Q: What surface of the target does the binder cover?

A: The target is a C-type lysozyme inhibitor domain-containing protein from Sphingomonadaceae, possibly just one domain of it. The miniprotein binder lays its strands across a patch of helices and loops that mixes aromatic, polar and charged side chains. Every structure and outcome here is a model's prediction, with no laboratory measurement behind it.

Q: The target sequence is MTALAVLAACVPAPPQVPPSVPRPAPSQQPQPPAPPPANWQDAPQTPGDWRMTAPGAATFANGLVTLRCNRQAGTVTLTRTGSASSPALVVRTSDTARTLAASAGATGLSVDIPARDSLLDAMAFSKGRFALEAPGTATLYVPSWTEVSRVVQDCR

The starting binder is PNREPYEKLGLSEKELDEFLELIEKAMQLVIDNEGVDEREVEDEDFEIYLQKKEDGSWIARVKFKPKGVKYNIEADKNLNLVDYVVFR

Modelled complex:
């Protein structure tokens, strides 16, 4: 009989301090994430549902956020809508936060994340939600539902 | 499963029963799918996180430490496991 070690209910994790910036050789130059607010995981989730739109593609809240596998490129494209004031996207999860250099388009920001990047695992397994922060826009608190995992797994 | 650690969460008896049932089902799915001997696994081999959606369905997330695998499991409102995704 397997007994279990079980996490208590969905208690939000303690706030995590963003990692300090190591000084690597320049290759992507977004700024390090600001320290998170002490209780960002307690912020209300952004309203909406995830929906698969095609094999390896999902949309949250009718296109507010999208994930799409680019299998030939070996990347997952993450988009979020909004007129950001600079081309940087912070992805914040229970385990880690990362600032990504983004492409600005007509409707918002887009980033390509390597399909095997551990950030995708952190998004898929973030407790309750992950956050998408773009300068000059409201932060989106996106539920970490199974659709996130399906897009990522389709790309691996 | 031992109910005592979960009685402190303020759950109703029904919610606690659902919580424990889903935990057992999720662990069993991982044990079966990974092909491990139940006698060789221990409680500490699993980290489990449960999330109930507004429509009454569930997500169960299981990290199975001995193989370093993670499961994202869907359950309907009747606690039937309906699909899962594995990160290896």
């Amino acid at each position: 009989m397997t007994a279990l070690a079980v996490l208590a209910a969905c208690v939000p994790a303690p706030p995590q301090v963003p990692p300090s910036v190591p000084r690597p050789a320049p290759s992507q130059q977004p700024q390090p994430p600001a320290p998170p607010p002490a209780n960002w995981q307690d912020a209300p989730q952004t309203p909406g549902d995830w929906r698969m739109t095609a094999p390896g593609a999902a949309t949250f809240a009718n296109g507010l956020v999208t994930l799409r596998c680019n299998r030939q490129a070996g990347t997952v494209t993450l988009t979020r809508t909004g007129s950001a004031s600079s081309p940087a996207l912070v992805v914040r999860t229970s385990d880690t936060a990362r600032t990504l250099a983004a492409s600005a388009g007509a409707t918002g920001l887009s980033v390509d994340i390597p399909a095997r990047d551990s950030l995708l695992d952190a998004m898929a397994f973030s407790k309750g939600r992950f956050a998408l922060e773009a300068p000059g826009t409201a932060t989106l608190y996106v539920p970490s539902w199974t659709e996130v995992s399906r897009v990522v797994q389709d790309c691996r | 499963p031992n109910r005592e650690p979960y009685e402190k969460l303020g759950l109703s008896e029904k919610e606690l029963d659902e919580f424990l049932e889903l935990i057992e089902k999720a662990m069993q799915l991982v044990i079966d799918n990974e092909g491990v001997d139940e006698r060789e696994v221990e409680d500490e081999d699993f980290e489990i996180y449960l999330q109930k959606k507004e429509d009454g369905s569930w997500i169960a997330r299981v990290k199975f430490k001995p193989k370093g695998v993670k499961y994202n499991i869907e359950a309907d409102k009747n606690l039937n496991l309906v699909d899962y995704v594995v990160f290896r």

How do they meet?

A: Binder F87 lies against target D121, A124, F125, S149, V152 and Q153. Binder R61, K70 and N72 also surround target F125, while K53 and I59 rest on target W145. Binder E74 and D83 form salt bridges with target R150.

Q: Each step mutates the current lead, initially this binder. What does L9→I/D83→E do?

A: Predicted affinity falls. Binder position 9, in a loop, has no steady contact in either form. On strand 4, the longer E83 keeps the salt bridge to target R150. The binder shifts, but these contacts leave the decline unexplained.

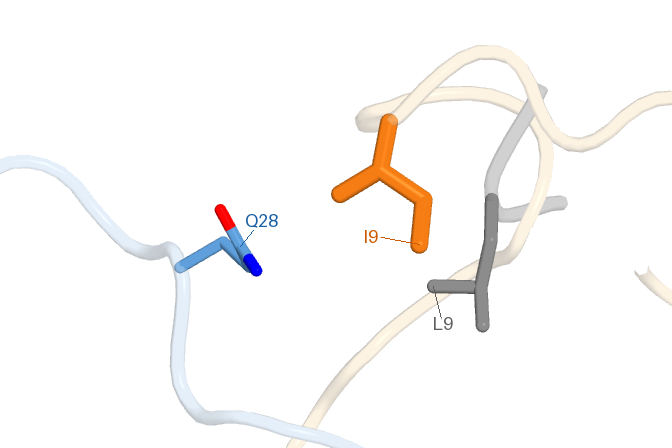
L9→I near target Q28, with the old binder overlaid on the new pose, the old side chain gray, the new one orange and target residues blue. These views use one predicted model apiece and draw its polar contacts as dashes; the text goes by what most predictions agree on, which may be fewer bonds.

Q: What about F46→W/K70→W?

A: The pair is predicted to be very harmful, and the model cannot place the binder with confidence. F46 on strand 1 has no steady contact, while K70 on strand 3 leans on target F125. A rigid indole may fit there less well than a flexible lysine, though W46 could also disturb the binder's fold.

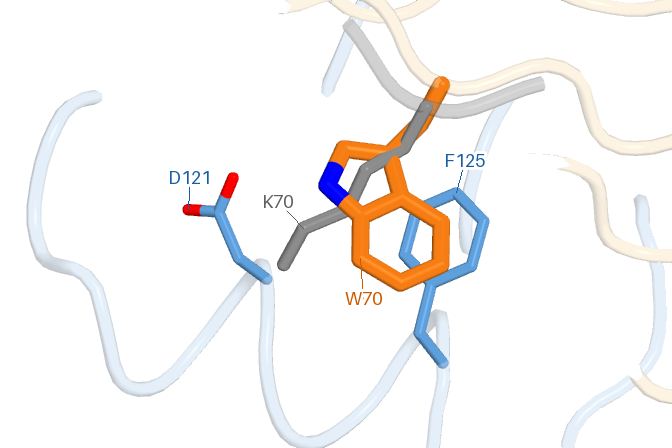
K70→W with target D121 and F125.

Q: And Y49→P/Q51→L, both on strand 1?

A: That is far inferior by the score. Binder Y49 rests against target K127 and hydrogen-bonds to the G128 backbone; proline does neither. L51, like the glutamine, only grazes target G128 and W145. Binder N72 also loses its hydrogen bond to the target A124 backbone. Proline lacks a backbone NH and may distort the strand.

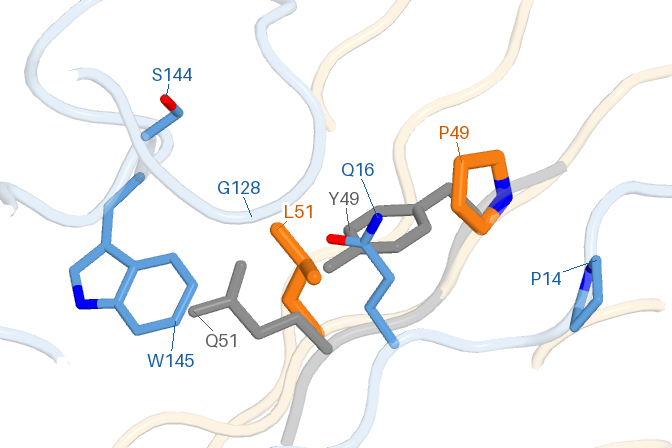
Y49→P/Q51→L with target P14, Q16, G128, S144 and W145, the old binder overlaid on the new pose.

Q: How does L9→M/Q51→S fare?

A: Predicted affinity falls sharply. Binder position 9 still makes no lasting contact, and the short serine gives up glutamine's light touch on target Q45, G128 and W145. Glutamine's reach and polar tip may both matter, which would fit the leucine result, but neither mutation at 51 comes alone.

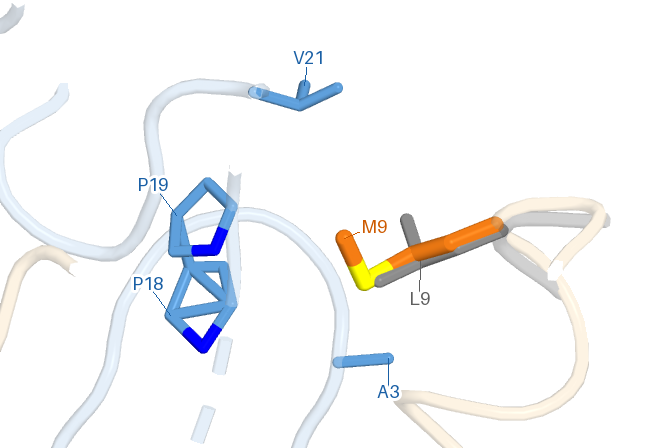
L9→M with target A3, P18, P19 and V21, the old binder overlaid on the new pose.

Q: What happens with M27→Q/V41→I?

A: It is computed to be unfavorable. Neither position, in helix 1 and a loop respectively, holds the target before or after. As the pose moves, binder E74 gains a hydrogen bond to target T146 and R61 loses one to the target S126 backbone. That exchange offers no clear explanation.

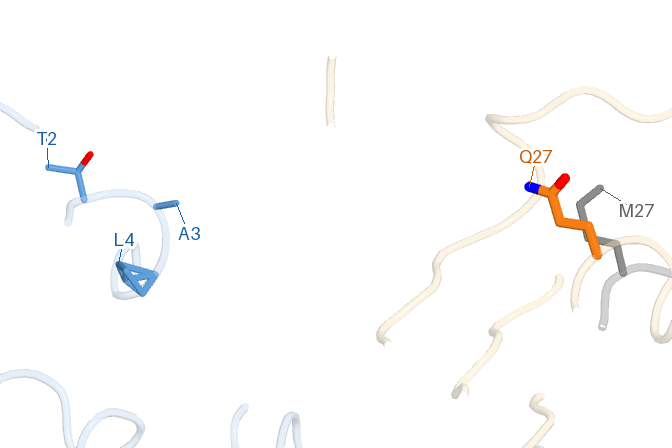
M27→Q with target T2, A3 and L4.

Q: What comes of K53→R/E74→K?

A: This step is inferior by the score. On strand 1, R53 stays on target W145 and adds a salt bridge to E147. On strand 3, K74 also pairs with target E147, removing a like-charge encounter but giving up contact with T146 and the bridge to R150. Binder Y49 and Q51 gain contacts, while N72 loses its bond to target A124. Extra charge pairs apparently need not improve an interface.

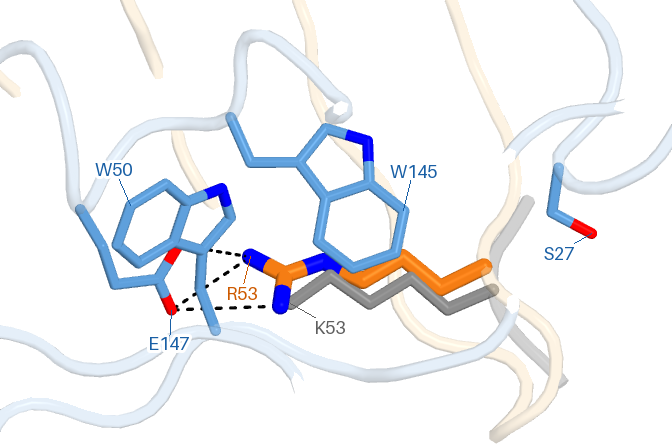
K53→R with target S27, W50, W145 and E147.

Q: And D43→N/F87→Y?

A: These are computed to be strongly unfavorable, with no reliable pose emerging. Binder D43 is a loop residue without steady contact, whereas F87 on strand 4 nestles among the target's helices. Tyrosine's hydroxyl may crowd that site or be buried without a partner, although N43 cannot be ruled out.

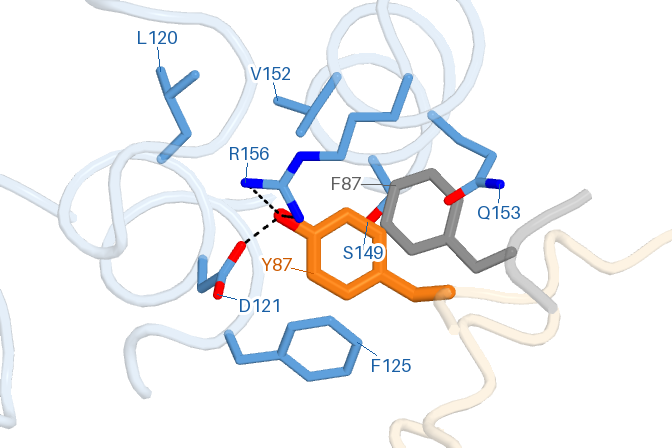
F87→Y with target L120, D121, F125, S149, V152, Q153 and R156.

Q: Where does L50→I/V86→I leave things?

A: Predicted affinity falls. On strand 1, I50 now brushes target L7, A8 and A9, and on strand 4, I86 skims target Q153 as valine does. The binder shifts and its N72 loses the bond to the target A124 backbone, a possible cost that such faint contacts may not repay.

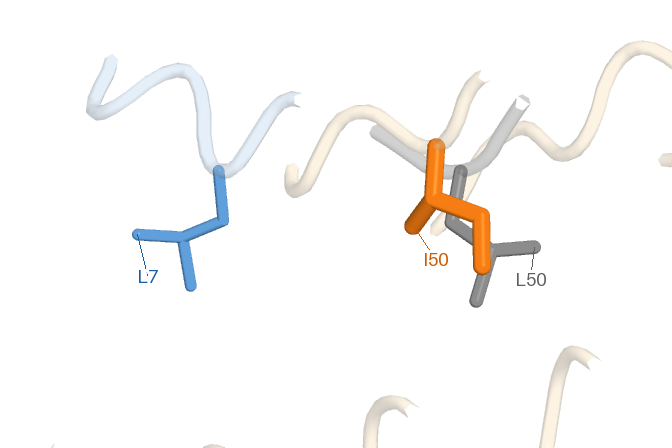
L50→I with target L7.

Q: What is the result of I48→M/I59→M?

A: The pair is predicted to be harmful. Binder position 48 on strand 1 loses its backbone hydrogen bond with target L7, while M59 on strand 2 stays on target W145. Binder Y49 gains packing against target G128, but E74 loses its bridge to R150. Methionine may support these strands less well than β-branched isoleucine.

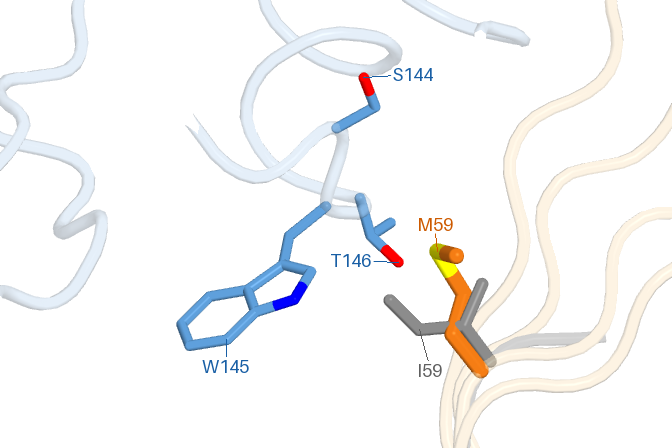
I59→M with target S144, W145 and T146.

Q: How about E74→I/F87→V?

A: It is computed to be unfavorable. Binder I74 still touches target T146, but sheds both the repulsion from E147 and the bridge to R150. V87 reaches only target F125 and S149, leaving D121, A124, V152 and Q153 behind. Binder R88 gains a backbone hydrogen bond to target Q153. Together with the tyrosine result, this suggests that the site suits a large, wholly nonpolar ring.

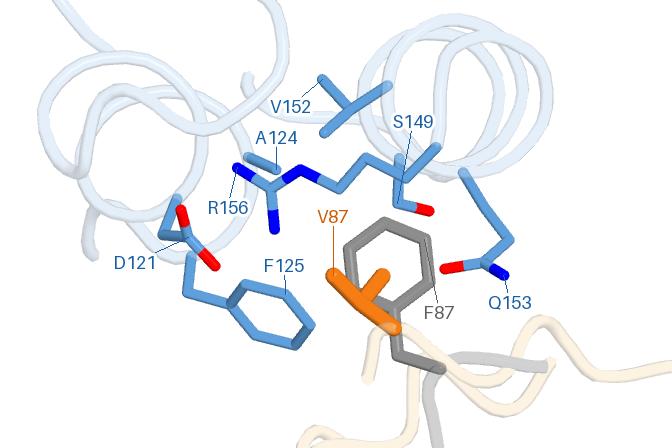
F87→V with target D121, A124, F125, S149, V152, Q153 and R156.

Q: What does I23→M/K70→R do?

A: Predicted affinity rises, and this becomes the current lead. In helix 1, M23 drops a faint contact with target V6. R70 keeps lysine's packing on target F125 and adds a salt bridge to D121. Binder R61 gains a hydrogen bond to the target A124 backbone, and E74 gains one to T146. Unlike tryptophan, arginine remains flexible and positive, which plausibly suits an aromatic ring beside an acid, though M23 may contribute too.

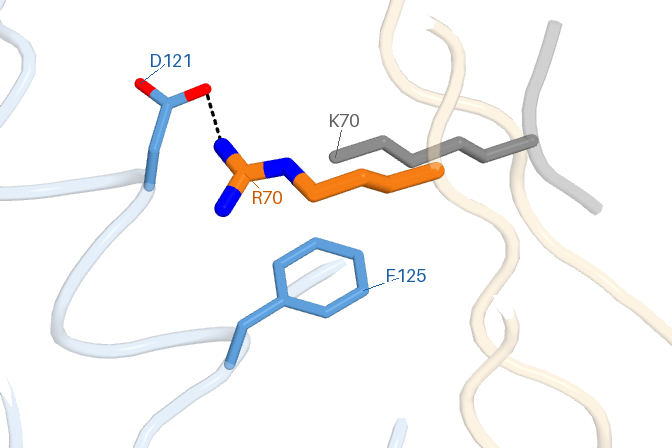
K70→R with target D121 and F125.

Q: And E42→Q/E44→R on that background?

A: They are predicted to be harmless but bring no gain, so the current lead stands. Neither loop position engages the target, whatever its charge. Binder R70 loses its bridge to target D121 and N72 its packing on T146, suggesting that neither contact is decisive.

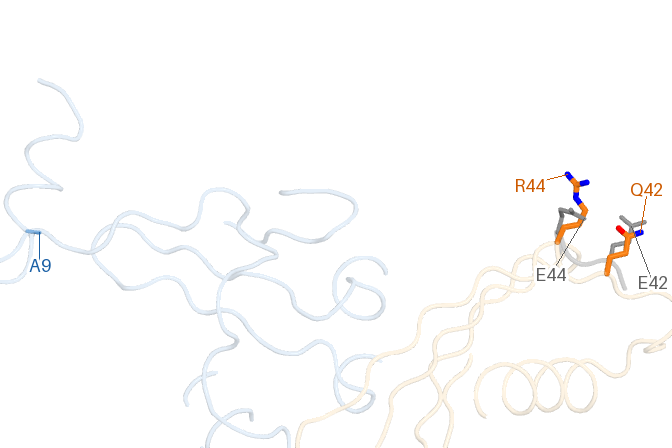
E42→Q/E44→R with target A9.

Q: What about Y6→W/L50→Y?

A: Predicted affinity is about level, and neither mutation is kept. In the current lead, loop position 6 and strand position 50 lack steady target contacts, and the larger rings find none. Binder N72 and E74 loosen their hold on target T146 at no evident cost.

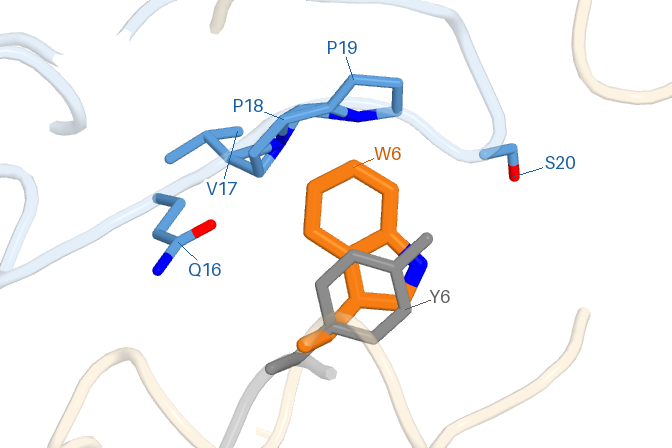
Y6→W with target Q16, V17, P18, P19 and S20, the old binder overlaid on the new pose.

Q: How does R61→L/K67→L turn out?

A: It is superior by the score and becomes the current lead. On strand 2, R61 hydrogen-bonds to the backbone of target A124, S126 and S144 and lies against F125 and S144; leucine keeps only the F125 contact. Loop position 67 stays clear of the target.

In the shifted pose, binder Y49 settles on target G128, Q51 hydrogen-bonds to W145, and N72 to T146. Binder E74 leaves target T146 and the like-charged E147. Leucine's shape may let its neighbors seat better while sparing the cost of burying a charge, but its effect is not separated from that of L67.

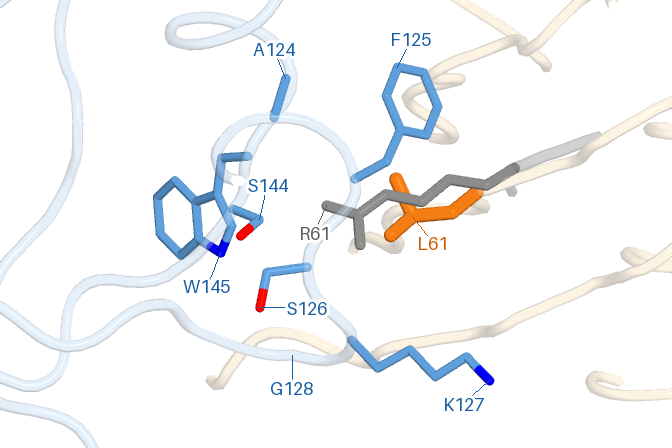
R61→L with target A124, F125, S126, K127, G128, S144 and W145.

Q: And L61→I/V85→T?

A: Predicted affinity falls steeply, and the binder's placement becomes uncertain. In the current lead, L61 touches target F125, and V85 on strand 4 lies against target S149, R150 and Q153. Isoleucine branches closer to the backbone than leucine, and threonine replaces a methyl with a hydroxyl. Either could spoil a close fit.

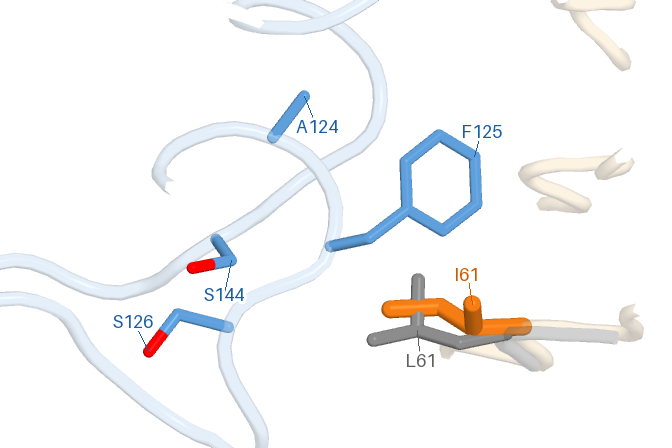
L61→I with target A124, F125, S126 and S144, the variant overlaid on the earlier design's pose.

Q: Which design is best overall?

A: The one carrying I23→M/R61→L/K67→L/K70→R. It is far superior to the start by the score, and its predicted interface is confident.

Its sequence is PNREPYEKLGLSEKELDEFLELMEKAMQLVIDNEGVDEREVEDEDFEIYLQKKEDGSWIALVKFKPLGVRYNIEADKNLNLVDYVVFR

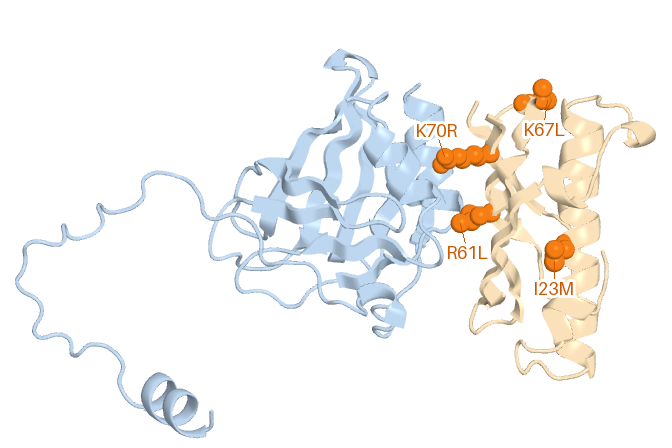
The whole final complex, with the target pale blue, the binder pale orange and side chains that differ from the start as orange spheres.

Q: So what does this target want from a binder?

A: The predictions favor enclosing target F125 with phenylalanine at binder 87, leucine at 61, asparagine at 72 and arginine at 70, whose bridge to target D121 does not persist in the final model. N72 also hydrogen-bonds to target T146 and S149. Along strand 4, they favor an acid at 83 facing target R150, nonpolar valine at 85, and backbone hydrogen bonds from 84 and 86 to target R150 and Q153. Around target W145 and the K127–G128 loop, they favor binder Y49, polar Q51, the long chain of K53 and nonpolar I59.

They disfavor proline at 49, shortening or removing the amide at 51, tryptophan at 70, a smaller or hydroxyl-bearing residue at 87, and isoleucine at 61 together with threonine at 85. Because the mutations come in pairs, each single-position preference remains an inference.